# Reading a nanobody interface, substitution by substitution

The target is a DUF7041 domain-containing protein from Entelegynae, possibly just one domain of it.

Target sequence: MEEVSEVKIPAFTPSDPSMWFTMLESTFEIAVPKPITTFRTKYNHCFVSLPSETAMSVRDIIISPEKTDPYAQLKSEIISRCGENKTQELLVGEQHLDR

Starting nanobody, numbered sequentially along the chain: QVQLQESGGGLEQAGDSLRLSCAASGLTSSYYGTGWFRQAPGKEREFVAYILSVIDFTYYTNSVKGRFTISRDNAKNTVYLQMNSLKPEDTAVYYCARSDFLTVLTDPETYDYWGQGTQVTVSS

All structures and effects on binding here are computed, resting on how a structure prediction model judges the interface, and none is measured.

## Round 1: p.Tyr31Phe and p.Phe101Leu

The binder's Tyr31, in CDR1, rests on target Asn44 and Val48. Its Phe101, in CDR3, touches those and Phe47, and makes a backbone hydrogen bond to Asn44. What happens when both are trimmed?

Result: The pair is predicted to weaken binding, and no reliable pose emerges. Either the lost hydroxyl or the lost ring could be responsible. The parent sequence, meaning the best design so far, remains the starting nanobody.

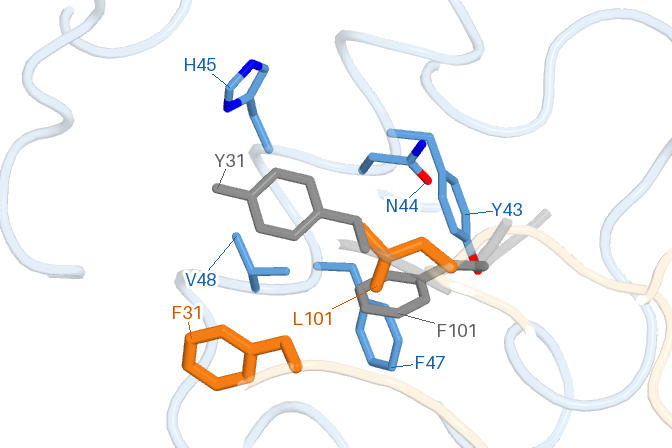
Binder substitutions p.Phe101Leu and p.Tyr31Phe near target Asn44, Phe47 and Val48, with old side chains gray, new ones orange and target residues blue. These views use one predicted model apiece and draw its polar contacts as dashes; the text counts only contacts that most of the models share.

## Round 2: p.Ser99Gln, p.Leu102Ala and p.Leu105Tyr

In CDR3, Ser99 has no lasting contact, Leu102 nestles against target Arg40, Tyr43, Pro65 and Pro70, and Leu105 lies on target Ile63, hydrogen-bonded backbone to backbone. Can the loop's bulk be redistributed?

Result: This is predicted to weaken binding, leaving the placement uncertain. Alanine probably fills too little of the leucine's site, though the other substitutions may contribute.

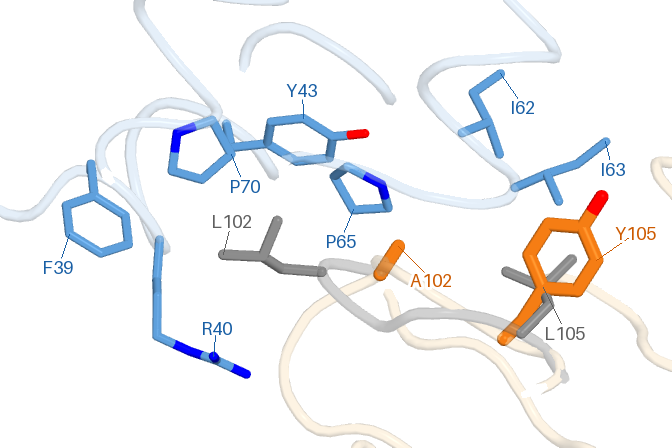
Binder p.Leu102Ala and p.Leu105Tyr, laid onto the earlier pose near target Arg40, Tyr43, Ile63 and Pro65.

## Round 3: p.Asp100Pro and p.Leu105Glu

The binder's Asp100 forms a salt bridge with target Arg40, while Leu105 holds target Ile63. How much depends on these CDR3 contacts?

Result: Predicted binding is about unchanged, so the parent sequence stays. Glu105 finds no regular partner, but Pro100 makes a backbone hydrogen bond to target Asn44, and Leu102 makes one to target Tyr43. The new bonds may offset the losses.

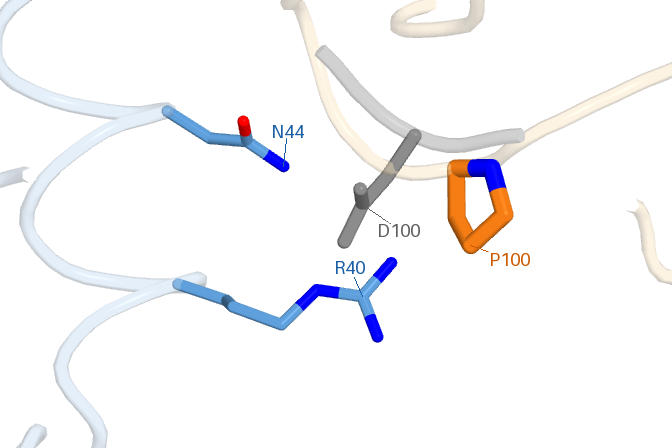
Binder p.Asp100Pro beside target Arg40 and Asn44.

## Round 4: p.Phe57Leu, p.Thr103Val and p.Leu105Arg

Phe57 in CDR2 leans on target Arg59 and Ile62. In CDR3, Thr103 grazes target Ile62, Ile63 and Pro65, and Leu105 sits on Ile63. What do two aliphatic side chains and a positive charge do here?

Result: They are predicted to leave binding much the same, and are not kept. In a shifted pose, Leu57 retains the ring's partners, Val103 meets target Tyr43 and Pro65, and Arg105 only skims the surface. Packing gained may balance packing lost.

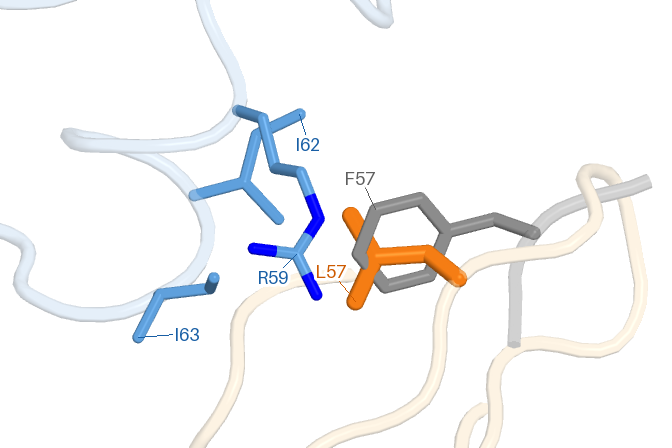
Binder p.Phe57Leu beside target Arg59, Ile62 and Ile63.

## Round 5: p.Ile55Ser and p.Phe101Asn

Ile55 in CDR2 and Phe101 in CDR3 both cover target Phe47 and Val48. Can small polar residues take over?

Result: The exchange is predicted to weaken binding, with no dependable docking. Removing both side chains from the same hydrophobic patch is a likely cause.

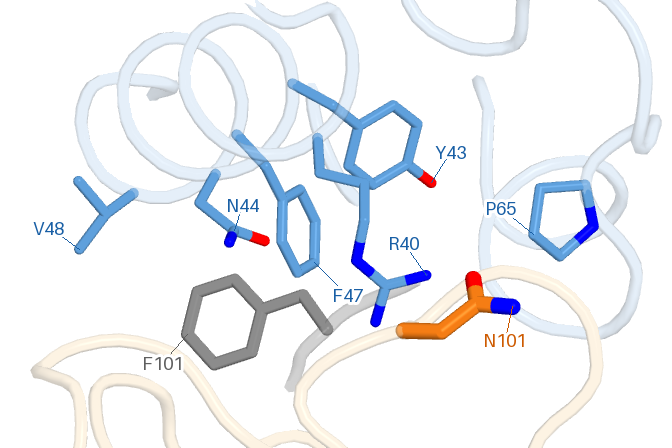
Binder p.Phe101Asn, laid onto the earlier pose near target Asn44, Phe47 and Val48.

## Round 6: p.Val54Arg and p.Phe101Leu

Val54 in CDR2 touches target Val48, and Phe101 spans target Asn44, Phe47 and Val48. How does leucine at 101 fare with a different companion?

Result: This combination is predicted to strengthen binding and becomes the parent sequence. Leu101 keeps the same packing partners, Leu102 gains a backbone hydrogen bond to target Arg40, and Arg54 has no persistent contact. Leucine evidently can serve here, which casts suspicion on p.Tyr31Phe in round 1, but neither substitution alone can claim the gain.

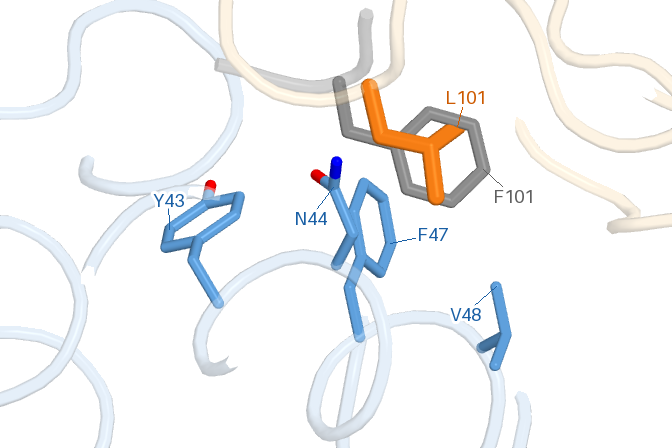
Binder p.Phe101Leu beside target Tyr43, Asn44, Phe47 and Val48.

## Round 7: p.Tyr31Gln, p.Leu52Phe and p.Leu101Trp

The binder's Tyr31 now touches target Val48, its CDR2 Leu52 touches target Phe47, and Leu101 contacts both, along with Asn44. What if one ring leaves this patch and two arrive?

Result: The set is predicted to weaken binding greatly, and the complex cannot be placed with confidence. The new rings may crowd the helix, while glutamine offers Val48 less hydrophobic surface.

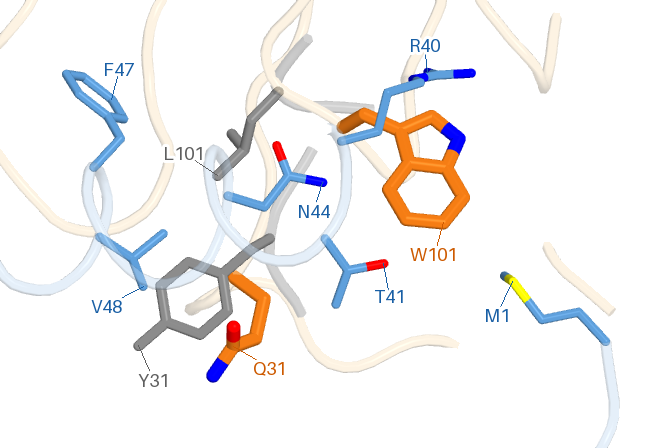
Binder p.Leu101Trp and p.Tyr31Gln near target Asn44, Phe47 and Val48.

## Round 8: p.Tyr31Ile, p.Leu101Asp and p.Leu102Tyr

Tyr31 and Leu101 share target Val48, while Leu102 fits among target Phe39, Arg40, Tyr43, Pro65 and Pro70. Will these sites accept new shapes and a charge?

Result: A large weakening of binding is predicted, without a credible pose. Aspartate is costly to bury against nonpolar residues, and tyrosine may be too large at 102, but their effects are entangled with the change at 31.

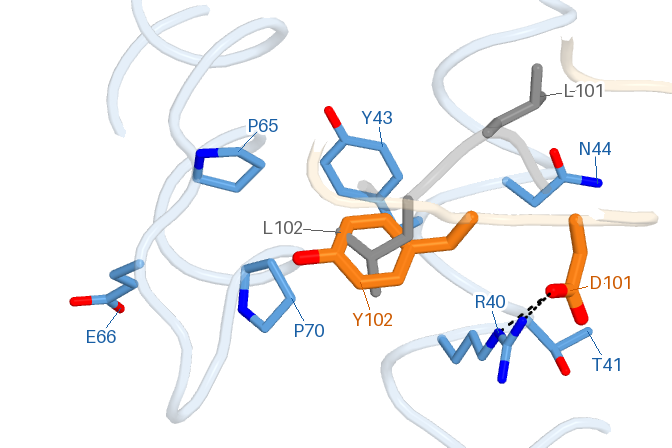
Binder p.Leu102Tyr and p.Leu101Asp near target Arg40, Tyr43, Asn44 and Pro65.

## Round 9: p.Asp56Trp and p.Leu105Met

Asp56 in CDR2 just brushes target Ser52, and Leu105 has its packing and backbone bond with target Ile63. What comes of a large ring and a more flexible chain?

Result: Together they are predicted to strengthen binding, giving a new parent sequence. Met105 preserves the Ile63 contacts and also reaches target Ile62, while the binder's Phe57 picks up Ile63. Fuller coverage of these isoleucines may help. Trp56 makes no consistent contact, so any part it plays is unexplained.

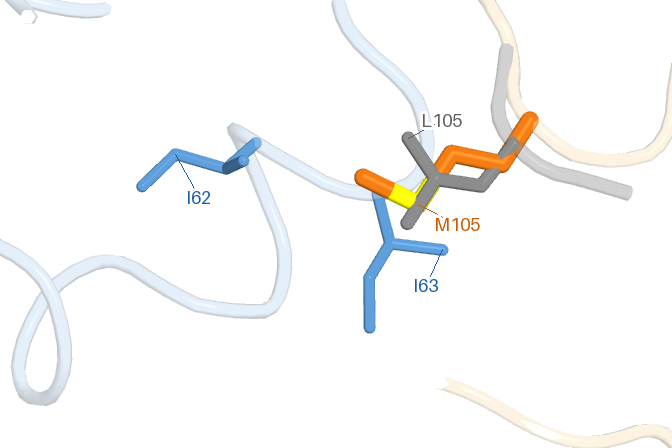
Binder p.Leu105Met beside target Ile62 and Ile63.

## Round 10: p.Tyr31Phe and p.Met105Gly

Tyr31 lies against target Val48, and Met105 against target Ile62 and Ile63. Can the binder spare a hydroxyl and a whole side chain?

Result: The double substitution is predicted to weaken binding sharply, and no trustworthy arrangement appears. Glycine gives up the methionine's packing, but p.Tyr31Phe also features in round 1 and remains a suspect.

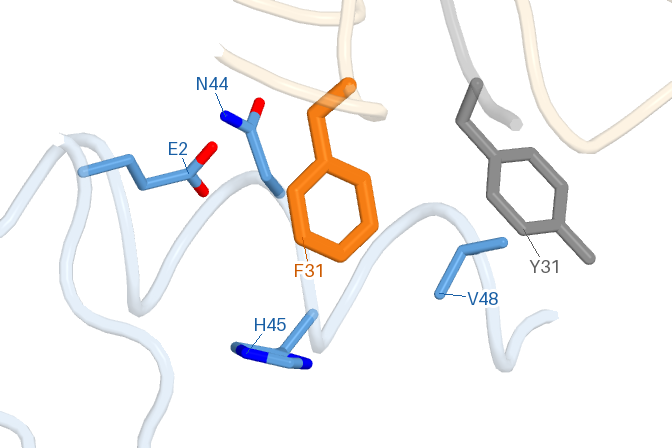
Binder p.Tyr31Phe near target Asn44, His45 and Val48.

## Round 11: p.Phe57Asp and p.Asp100Leu

Phe57 covers target Arg59, Ile62 and Ile63. Asp100 pairs with target Arg40 and hydrogen-bonds to target Asn44. What if the acidic and hydrophobic positions trade roles?

Result: The trade is predicted to weaken binding severely, with the pose unresolved. Since leucine is tolerated at 57 and the salt bridge is expendable in round 3, placing a charge against the isoleucines seems the likelier problem.

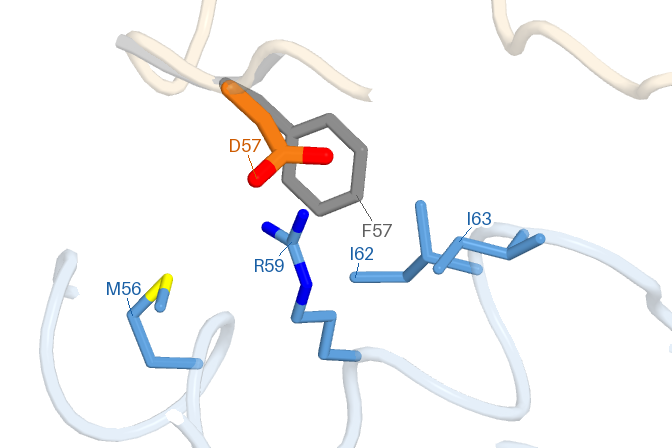
Binder p.Phe57Asp, laid onto the earlier pose near target Arg59, Ile62 and Ile63.

## Round 12: p.Tyr59His and p.Leu101Tyr

Tyr59 in CDR2 rests on target Ile63, and Leu101 on target Asn44 and Phe47. Do more polar, aromatic replacements suit them?

Result: They are predicted to weaken binding greatly, and docking becomes uncertain. Phenylalanine fits at 101 in the starting design, so tyrosine's hydroxyl may matter more than its ring. Histidine may also cover Ile63 less well.

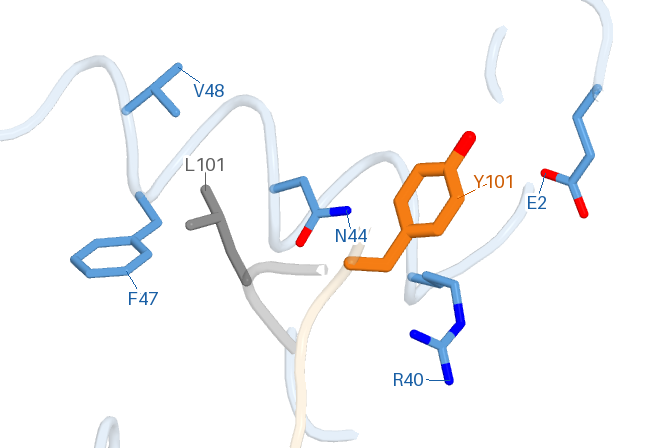
Binder p.Leu101Tyr, laid onto the earlier pose near target Asn44, Phe47 and Val48.

## Round 13: p.Tyr31Ile and p.Asp100Gln

Tyr31 contacts target Val48, and Asp100 engages target Arg40 and Asn44. Is it enough to keep one hydrophobic and the other polar?

Result: Predicted binding is much weaker, and no pose is convincing. Isoleucine lacks tyrosine's reach and hydroxyl, and glutamine cannot form a salt bridge. Round 3 suggests that losing the bridge is not the whole explanation.

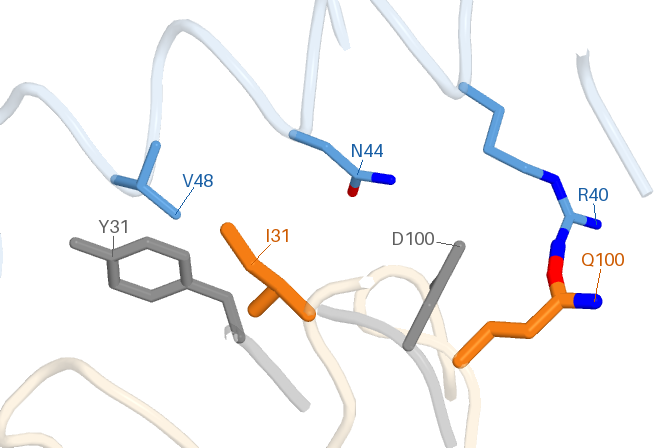
Binder p.Asp100Gln and p.Tyr31Ile near target Arg40, Asn44 and Val48.

## Round 14: p.Leu101Gln and p.Leu102Val

Leu101 meets target Asn44 and Phe47, and Leu102 occupies the site around target Tyr43, Pro65 and Pro70. What follows if the first turns polar and the second shortens?

Result: These substitutions are predicted to weaken binding substantially, leaving no well-defined complex. Both plausibly reduce hydrophobic packing at the tip of CDR3.

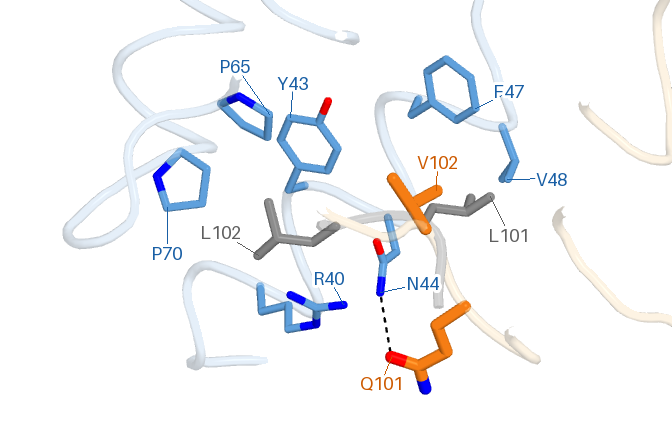
Binder p.Leu102Val and p.Leu101Gln near target Tyr43, Asn44, Phe47 and Pro65.

## Round 15: p.Tyr31Glu and p.Tyr59Lys

The binder's Tyr31 and Tyr59 sit on target Val48 and Ile63, respectively. Could charged residues stand in?

Result: The charges are predicted to weaken binding greatly. The nanobody adopts a different pose, with Glu31 grazing target Phe47 and Lys59 holding nothing steadily. The rings probably help position the binder on these nonpolar residues.

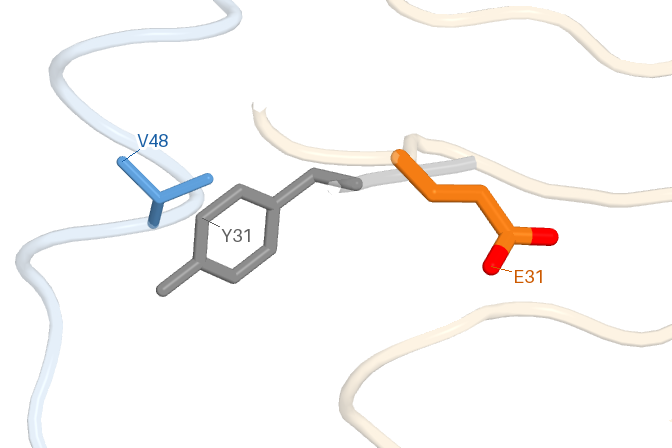
Binder p.Tyr31Glu with target Val48.

## Round 16: p.Ile55Tyr and p.Leu102Met

Ile55 no longer has a stable contact, whereas Leu102 still touches target Phe39, Arg40, Tyr43, Pro65 and Pro70. What does longer reach at both positions bring?

Result: It is predicted to weaken binding. Tyr55 meets target Phe47 and Ala55 and hydrogen-bonds to the backbone of target Leu50. Met102, however, loses Phe39, Pro65 and the backbone bond to Arg40, which may outweigh those additions.

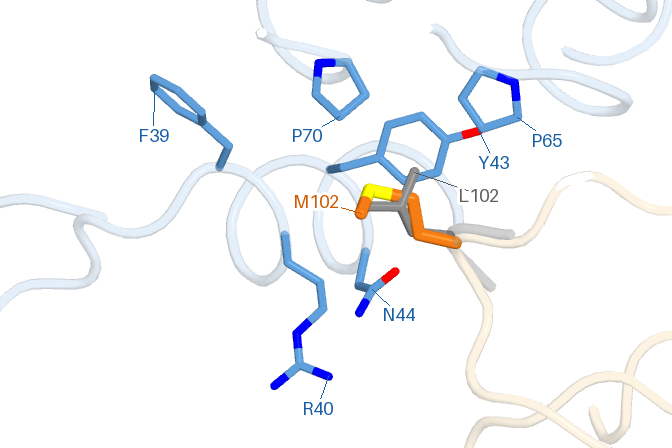
Binder p.Leu102Met among target Phe39, Arg40, Tyr43, Pro65 and Pro70.

## Round 17: p.Ile55Lys, p.Val104Pro and p.Met105Gly

Ile55 lacks a regular partner. In CDR3, Val104 touches target Ser64, and Met105 holds target Ile62 and Ile63. How does the binder respond to a lysine in CDR2 and a proline-glycine pair in CDR3?

Result: The trio is predicted to strengthen binding greatly and becomes the parent sequence. Lys55 lies across target Phe47 and Val48 and hydrogen-bonds to the backbone of target Leu50. Pro104 and Gly105 make only glancing contacts.

The pose shifts. The binder's Leu101 moves into Leu102's former site, Leu102 moves to target Phe47, and the binder's Tyr50 bonds to the backbone of target Ile62. Proline and glycine often favor turns and may reshape CDR3, though no substitution is isolated. Gly105 also appears in round 10, so its effect seems to depend on context.

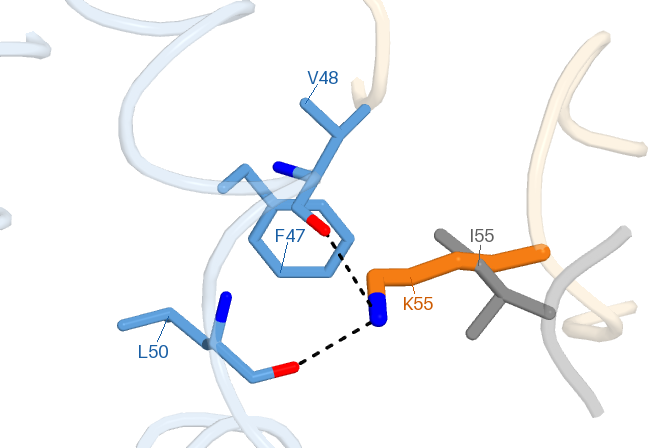
Binder p.Ile55Lys beside target Phe47, Val48 and Leu50.

## Round 18: p.Thr28Ser, p.Leu101Ile and p.Gly105Asp

Thr28 in CDR1 brushes target Met1, Leu101 sits among target Arg40, Tyr43, Pro65 and Pro70, and Gly105 skims target Ile62, Ile63 and Pro65. What do two conservative swaps and an added acid do?

Result: They are predicted to weaken binding severely, and the placement becomes unreliable. Isoleucine branches nearer the backbone and may fit poorly, while aspartate may disturb the reshaped loop.

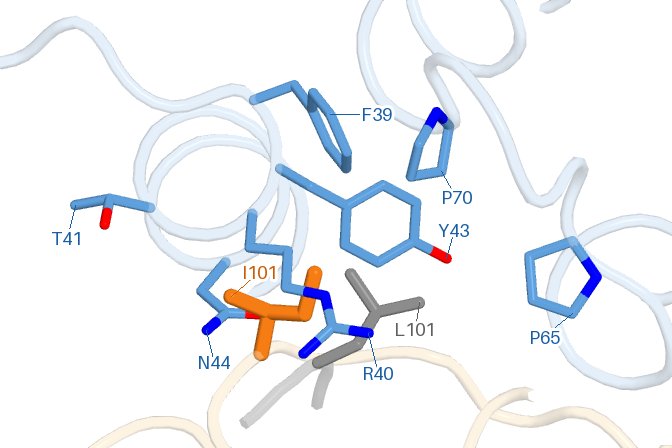
Binder p.Leu101Ile, laid onto the earlier pose near target Arg40, Tyr43, Pro65 and Pro70.

## Round 19: p.Pro104Arg and p.Gly105Leu

The binder's Pro104 and Gly105 only lightly touch the target around Ile62 and Pro65. What happens with larger side chains there?

Result: The pair is predicted to weaken binding greatly and is dropped. Arg104 hydrogen-bonds to target Ser64, and Leu105 regains its packing and backbone bond with target Ile63. Yet the pose shifts, separating Tyr31 from target Asn44, Tyr50 from target Ile62, and Lys55 from target Phe47. Proline and glycine therefore seem to matter through loop shape.

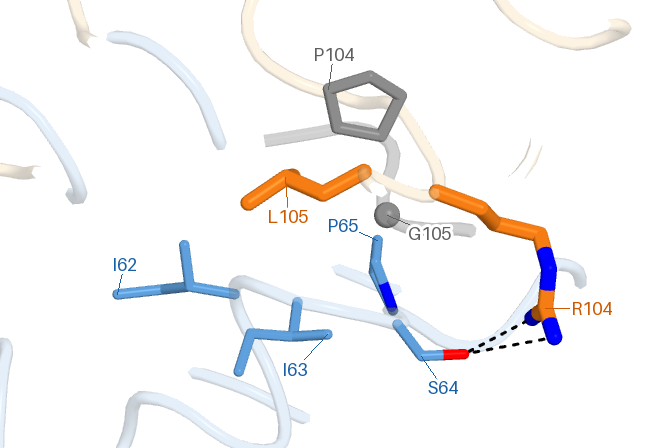
Binder p.Pro104Arg and p.Gly105Leu beside target Ile62, Ile63, Ser64 and Pro65.

## What this target wants from a binder

The best design comes from round 17. It carries p.Val54Arg, p.Ile55Lys, p.Asp56Trp, p.Phe101Leu, p.Val104Pro and p.Leu105Gly, has a confidently modelled interface, and is predicted to bind far more strongly than the start.

Its sequence: QVQLQESGGGLEQAGDSLRLSCAASGLTSSYYGTGWFRQAPGKEREFVAYILSRKWFTYYTNSVKGRFTISRDNAKNTVYLQMNSLKPEDTAVYYCARSDLLTPGTDPETYDYWGQGTQVTVSS

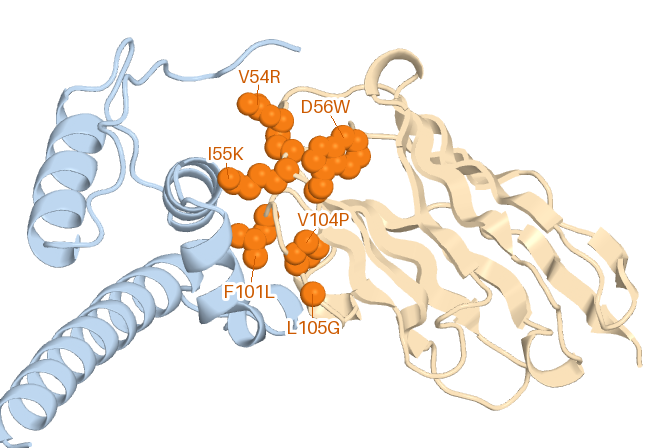
The whole final complex, with the target pale blue, the binder pale orange and side chains that differ from the start as orange spheres.

The predictions favor hydrophobic cover on the target's helical face. The binder's Leu101 fills the site formed by target Arg40, Tyr43, Pro65 and Pro70, while Leu102 and Thr103 meet target Phe47. Tyr31 covers target Asn44, His45 and Val48, and Phe57 and Tyr59 cover target Arg59, Ile62 and Ile63. Lysine suits position 55, offering a nonpolar stem for target Phe47 and Val48 and a polar tip for the Leu50 backbone.

Polar contacts surround this packing. The backbones of binder Asp100 and Leu102 bond to target Asn44, Thr103 bonds to target Tyr43, and Tyr50 and Thr106 bond to the target backbone at Ile62 and Ile63, respectively. Acidic CDR3 residues form salt bridges, Asp107 and Glu109 with target Lys67 and Asp112 with target Arg40.

Because substitutions come in groups, single-position advice is an inference. The predictions favor keeping Tyr31, both CDR3 leucines and the Pro104-Gly105 pair. They disfavor polar or oversized residues at 101, replacements for Leu102, charges at 31, 57 or 59, and local contacts gained at the expense of the overall fit.